Interviewer: The target is peptide-methionine (R)-S-oxide reductase from an unclassified Pseudoalteromonas, possibly just one domain, and the site is mostly loops. The binder is an 80-residue minibinder.

The target sequence is: MKTCWTKHLTQEQKAVCEHGGTEYPHTGEYNNHFEKGVYACICCKLPLFDGDSKFKTGCGWPAFVKPFDNAVKYLVDETHGMKRTEVRCNKCDSHLGHVFDDGPTEEGTRYCINSICLSFDNYN

The starting design is: DRAARARRLIQEYLSIMAFLDANGVDDDGSPAEYYEVVKDMPASKAPNPAFRRLAEASSKEEFEARIKEFFDAFERIVSQ

The predicted pose of the binder on its target:
Amino acid sequence: MKTCWTKHLTQEQKAVCEHGGTEYPHTGEYNNHFEKGVYACICCKLPLFDGDSKFKTGCGWPAFVKPFDNAVKYLVDETHGMKRTEVRCNKCDSHLGHVFDDGPTEEGTRYCINSICLSFDNYN
Amino acid sequence: DRAARARRLIQEYLSIMAFLDANGVDDDGSPAEYYEVVKDMPASKAPNPAFRRLAEASSKEEFEARIKEFFDAFERIVSQ
């Protein structure tokens, strides 16, 4: 991940976006946020998730059914004795979170995303 | 209707950028770098109608004007 994408970030944002940390559950700005619009990468502003894809969970992090096509990329993550699929921004390689196969819709997916890695804009 | 237009522009943008990346141009490439990829490919390979309009440009100057118009429209939808 290039430092030009993270130079404007706070230390807390870098810990997650650049270094792959996870924000504390239930603390994120967008955890209980449900509005029509677009969630974009805080690092490079790439559109990632449609607000209509967001659903309510008790997990403590923003949850989405799916990203926009081509918005994210996937890596295997075997840290902490788990096998998970990491989700990254497809433009700047920012860590976003993980995707799981326990989603509520026919897609079957739940994208569990760190709120600190996102910005939000209403459709203008 | 406005949300539908915004979603369409977002998907077109992401598809264009994915195609350019697959052909060796970084996400932060310039219009001139985009033109160098596009000038040698057939319009039939364009991933969407917005990209096809770019690929059909008859000169570098026309291409750069078209791609600037597209990015300006995209920016107005999601970045105001």

How do they meet?

Designer: All structures and outcomes here come from computation rather than measurement. The site combines a hydrophobic patch, including V38, L46, P47 and F68, with Y123 and polar residues such as D50, D52 and N70. The binder's first helix lies across it.

Interviewer: Is the Q11V, V78K variant predicted to bind better than the starting design, worse, or the same?

Designer: Worse. Binder Q11, in helix 1, rests against target F68 and hydrogen-bonds to the backbone of target D69. Valine, shorter and nonpolar, keeps neither contact. In the binder's tail, K78 brings a positive charge near target K91. Either mutation could be responsible, and neither is kept.

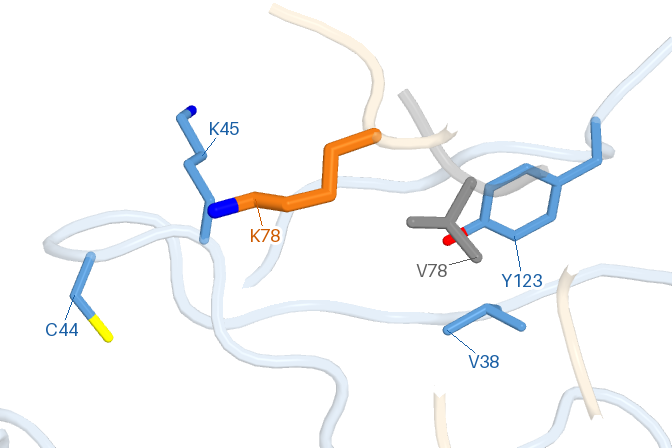
V78K is shown with the old side chain gray, the new one orange, and target V38, C44, K45 and Y123 blue. These views use one predicted model apiece and draw its polar contacts as dashes; a bond that most other predictions lack is treated as absent in the text.

Interviewer: Would you expect A6K to loosen the binder's hold?

Designer: Yes, the predicted hold is far looser. Binder A6, in helix 1, sits against target Y123, and with lysine there the binder cannot be placed reliably. A long, charged side chain probably doesn't fit where a methyl group meets the ring.

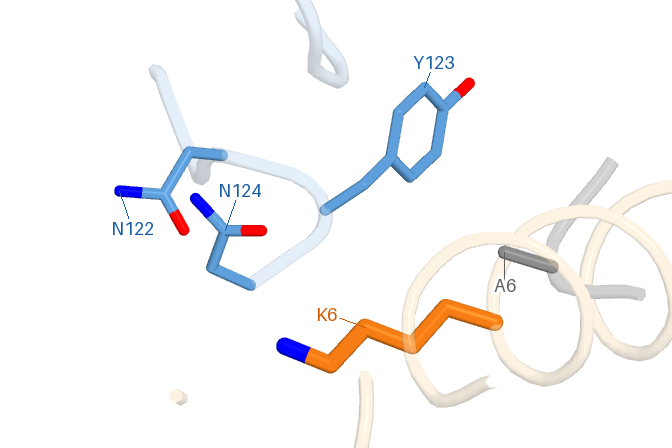
A6K is shown beside target N122, Y123 and N124.

Interviewer: Does R2K show enhanced predicted affinity?

Designer: No, comparable, so arginine stays. Binder R2, at the start of helix 1, leans on target N124. Lysine only grazes it, which suggests that contact matters little.

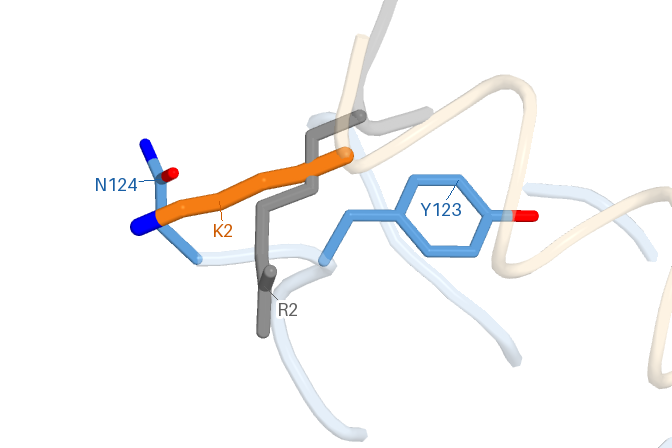
R2K is shown with target Y123 and N124.

Interviewer: Would you classify R2E as affinity-enhancing, affinity-reducing or neutral?

Designer: Neutral in the prediction, and it isn't kept. Glutamate also just brushes target N124. Even reversing the charge at this binder position seems tolerated.

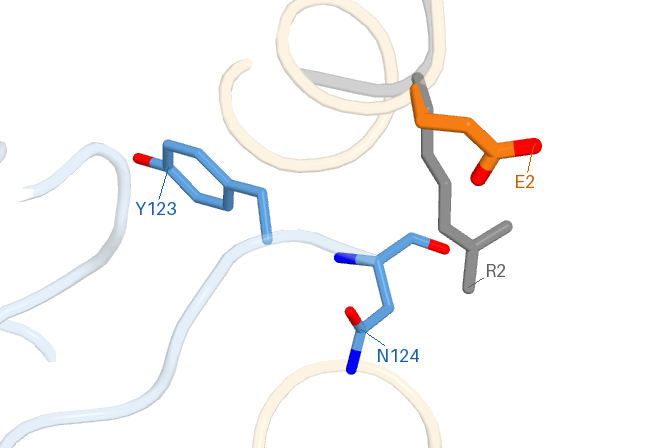
R2E is shown with target Y123 and N124.

Interviewer: Is Y13F with L14I better, worse or the same?

Designer: Worse for predicted binding. Both sit in helix 1. Binder Y13 hardly reaches the target, while phenylalanine meets target P47. Binder L14 touches target L46, F68 and A71, and isoleucine trades L46 for P47 and N70. Elsewhere some contacts form, but binder Q11 loses target F68 and binder A18 loses target N70. I can't separate the two mutations' effects, and the starting design stands.

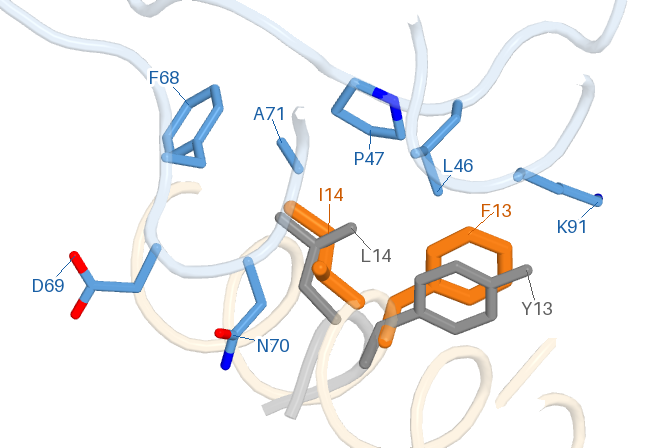
Y13F and L14I are shown with target residues including L46, P47, F68 and N70.

Interviewer: Would you expect S15D to loosen the hold?

Designer: No, it is predicted to tighten it. Binder S15, in helix 1, scarcely reaches target N70, whereas aspartate hydrogen-bonds to it. A carboxylate is a good partner for asparagine's amide, and that apparently outweighs losing binder R2's contact with target N124 and binder Q11's with target F68. This becomes the best design so far.

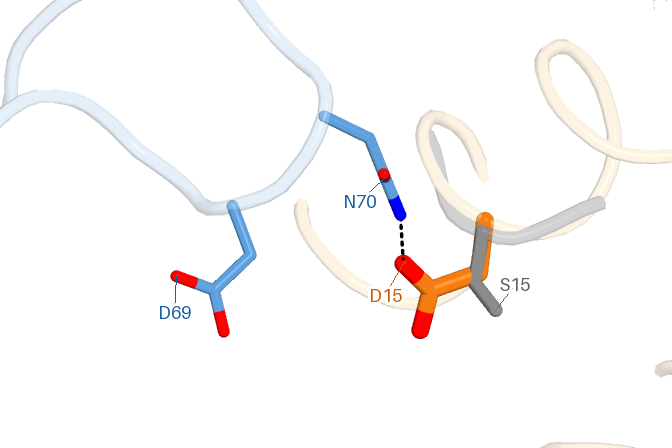
S15D is shown beside target D69 and N70.

Interviewer: Does adding L14V enhance affinity over that design?

Designer: No, computed affinity is comparable, so leucine stays. The smaller valine keeps target A71 and exchanges L46 and F68 for P47 and N70. Binder I10, Q11 and Y13 gain contacts while A18 loses its own, so the repacking may simply balance out.

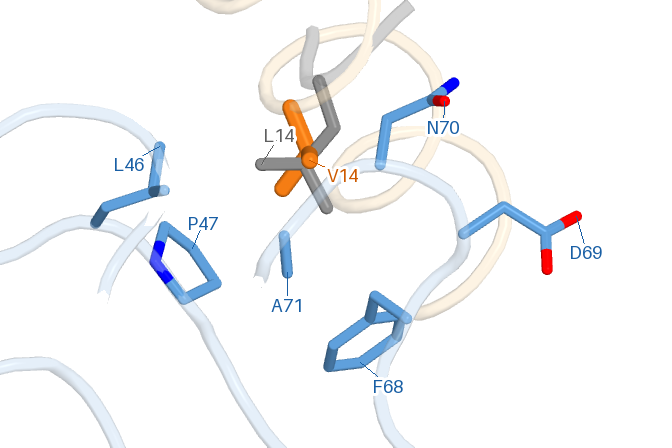
L14V is shown with target residues including L46, P47, F68, N70 and A71.

Interviewer: How would you classify E61A?

Designer: As neutral for predicted affinity, and it is left out. Neither side chain at this helix 4 position makes lasting contact with the target. Binder R7 comes near the like-charged target K36, with no evident cost.

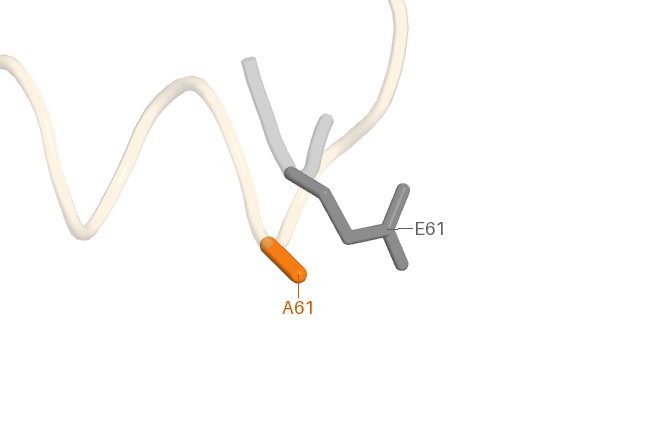
E61A is shown with no target residue close enough to draw.

Interviewer: Is D27E better than the best design so far, worse, or the same?

Designer: About the same in modelled binding, so aspartate stays. Binder D27, in a loop, lies against target W5 and K91. Glutamate retains only K91, but preserves the negative charge, which may be enough beside a lysine.

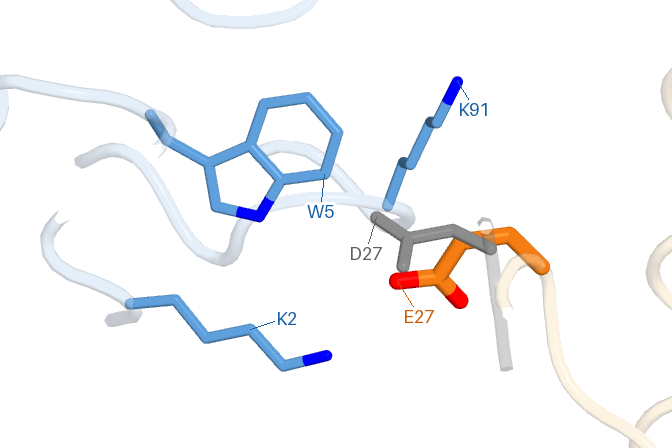
D27E is shown with target K2, W5 and K91.

Interviewer: Would F74W loosen the hold?

Designer: Yes, it is expected to, and it is dropped. Binder F74, in helix 4, rests on target P47, and so does tryptophan. The contacts don't explain the loss, though the larger ring may be harder to accommodate.

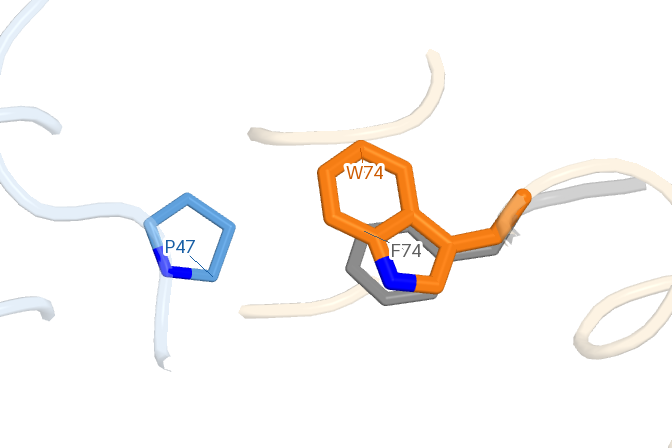
F74W is shown beside target P47.

Interviewer: Does the I10E, L14T variant show enhanced affinity?

Designer: No, predicted affinity is greatly diminished. Binder I10, in helix 1, nestles against target V38, P47 and F68, and binder L14 continues that hydrophobic face a turn along. With a charged and a polar residue in their places, no dependable binding arrangement emerges. Burying such groups is probably costly, although this pair doesn't show each one's share.

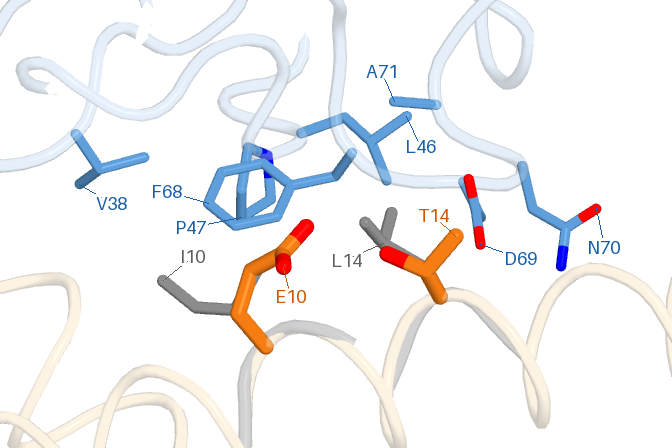
I10E and L14T are laid onto the earlier design's pose, near target V38, L46, P47 and F68.

Interviewer: Is D15E affinity-enhancing, affinity-reducing or neutral?

Designer: Strongly affinity-reducing, by prediction. Binder D15 hydrogen-bonds to target N70, while glutamate only skims it. The charge is unchanged, so length and geometry seem to matter. Serine lacks that bond too, so the size of the drop may also reflect a poor fit for the longer side chain.

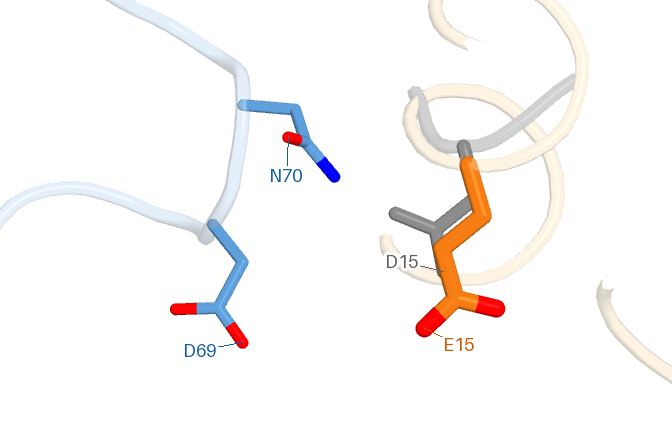
D15E is shown beside target D69 and N70.

Interviewer: Is I10K better, worse or the same?

Designer: Far worse for predicted binding. Isoleucine's fit against target V38, P47 and F68 gives way to a complex too uncertain to interpret. Variants with either charge at binder position 10 fare badly, consistent with a need for a nonpolar side chain.

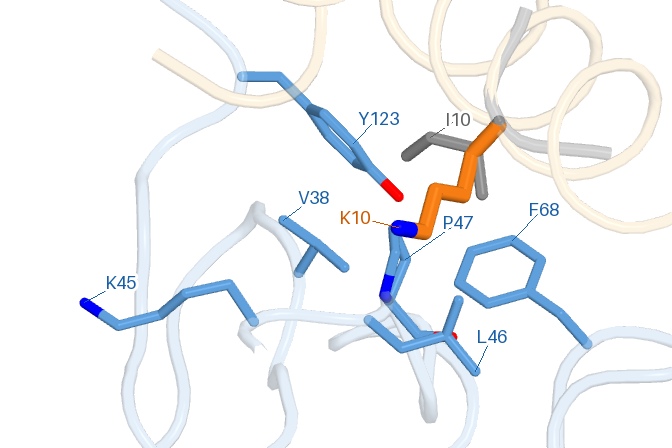
I10K is laid onto the earlier design's pose, near target V38, P47, F68 and Y123.

Interviewer: Would you expect D21T to loosen the hold?

Designer: No, the modelled hold tightens, and D21T joins S15D in the best design so far. Neither residue at this helix 1 position touches the target consistently, so direct contacts don't explain the gain. Binder R2 regains target N124 and binder Y13 meets target P47, though binder R7 nears target K36. The benefit may be indirect.

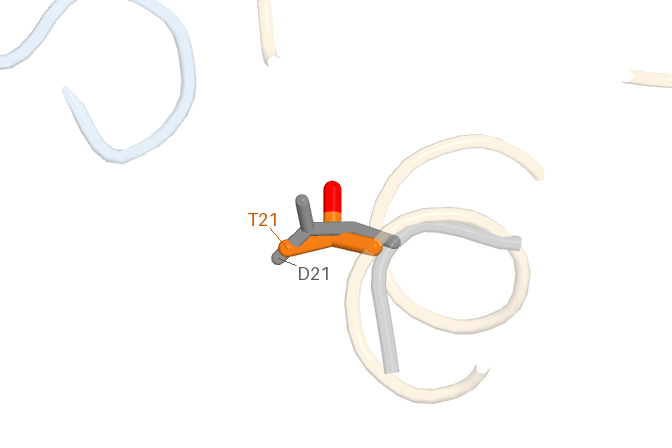
D21T is shown with no target residue close enough to draw.

Interviewer: Does L14K with Q80R show enhanced affinity over that design?

Designer: No, computed affinity falls sharply, and neither is kept. Binder L14 covers target L46, F68 and A71, while the binder's terminal Q80 only brushes target D121 and N124. The variant has no trustworthy placement. I suspect the lysine on the hydrophobic patch, but its effect isn't isolated.

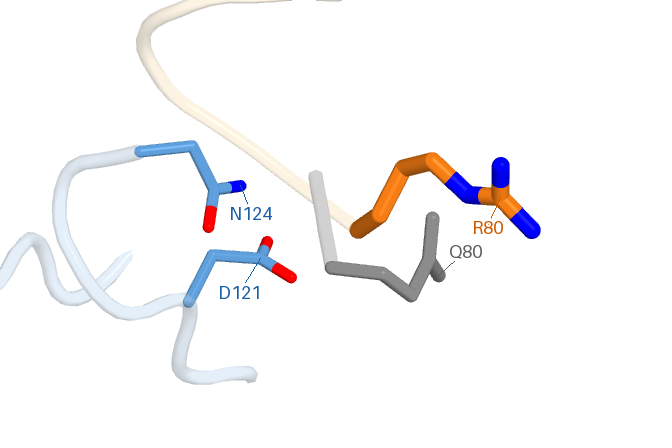
Q80R is laid onto the earlier design's pose, beside target D121 and N124.

Interviewer: How would you classify L14V with M41Y?

Designer: Affinity-enhancing in the prediction, so both are kept. Valine again swaps target L46 and F68 for P47 and N70. Binder position 41, in a loop, has no lasting target contact as either residue. Binder I10 gains target Y123, binder M17 reaches target L46, and binder R76 makes a backbone hydrogen bond with target N124, while binder R2, R7 and A18 give up contacts. L14V alone is neutral in the earlier design, which hints at a role for M41Y, but D21T is now present too, so the credit is uncertain.

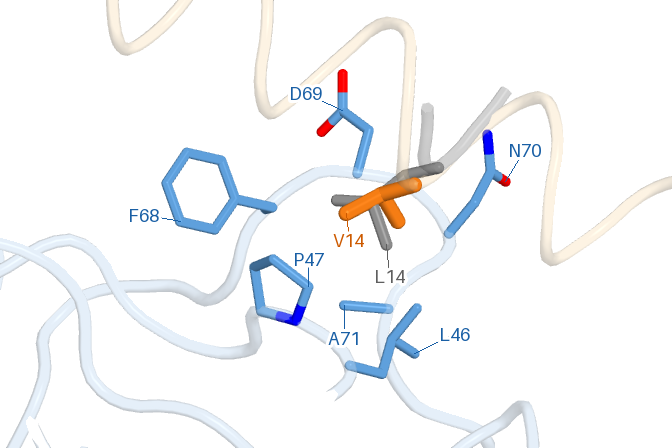
L14V is shown with target residues including L46, P47, F68, N70 and A71.

Interviewer: Which design is best overall?

Designer: The one carrying L14V, S15D, D21T and M41Y. It is predicted to bind far better than the start, with a confidently modelled interface.

Its sequence is: DRAARARRLIQEYVDIMAFLTANGVDDDGSPAEYYEVVKDYPASKAPNPAFRRLAEASSKEEFEARIKEFFDAFERIVSQ

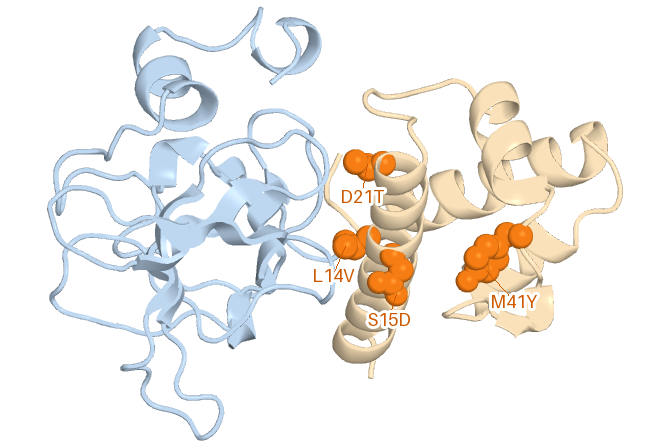
The final complex is shown with the target pale blue, the binder pale orange, and side chains that differ from the start as orange spheres.

Interviewer: What does this target want from a binder?

Designer: The predictions favor a helix with a nonpolar face: a small A6 against target Y123, I10 on target V38, P47 and F68, and leucine or valine at binder position 14. Binder F74 adds a ring against target P47.

Polar contacts surround that face. Binder R7 forms salt bridges with target D50 and D52, binder Q11 bonds to the backbone of target D69, and binder D15 to target N70. In the final model, the binder's acidic loop, D26 to D28, pairs with target K2 and K91, binder T21 touches K91, and the binder's C-terminal backbone bonds with target N122 and N124.

Binder positions 2 and 61 appear tolerant. The predictions argue against lysine at 6 or 10, glutamate at 15 and tryptophan at 74. Less certainly, since the evidence comes from paired mutations, they favor keeping Q11 and avoiding lysine at 78 and polar or charged side chains at 14.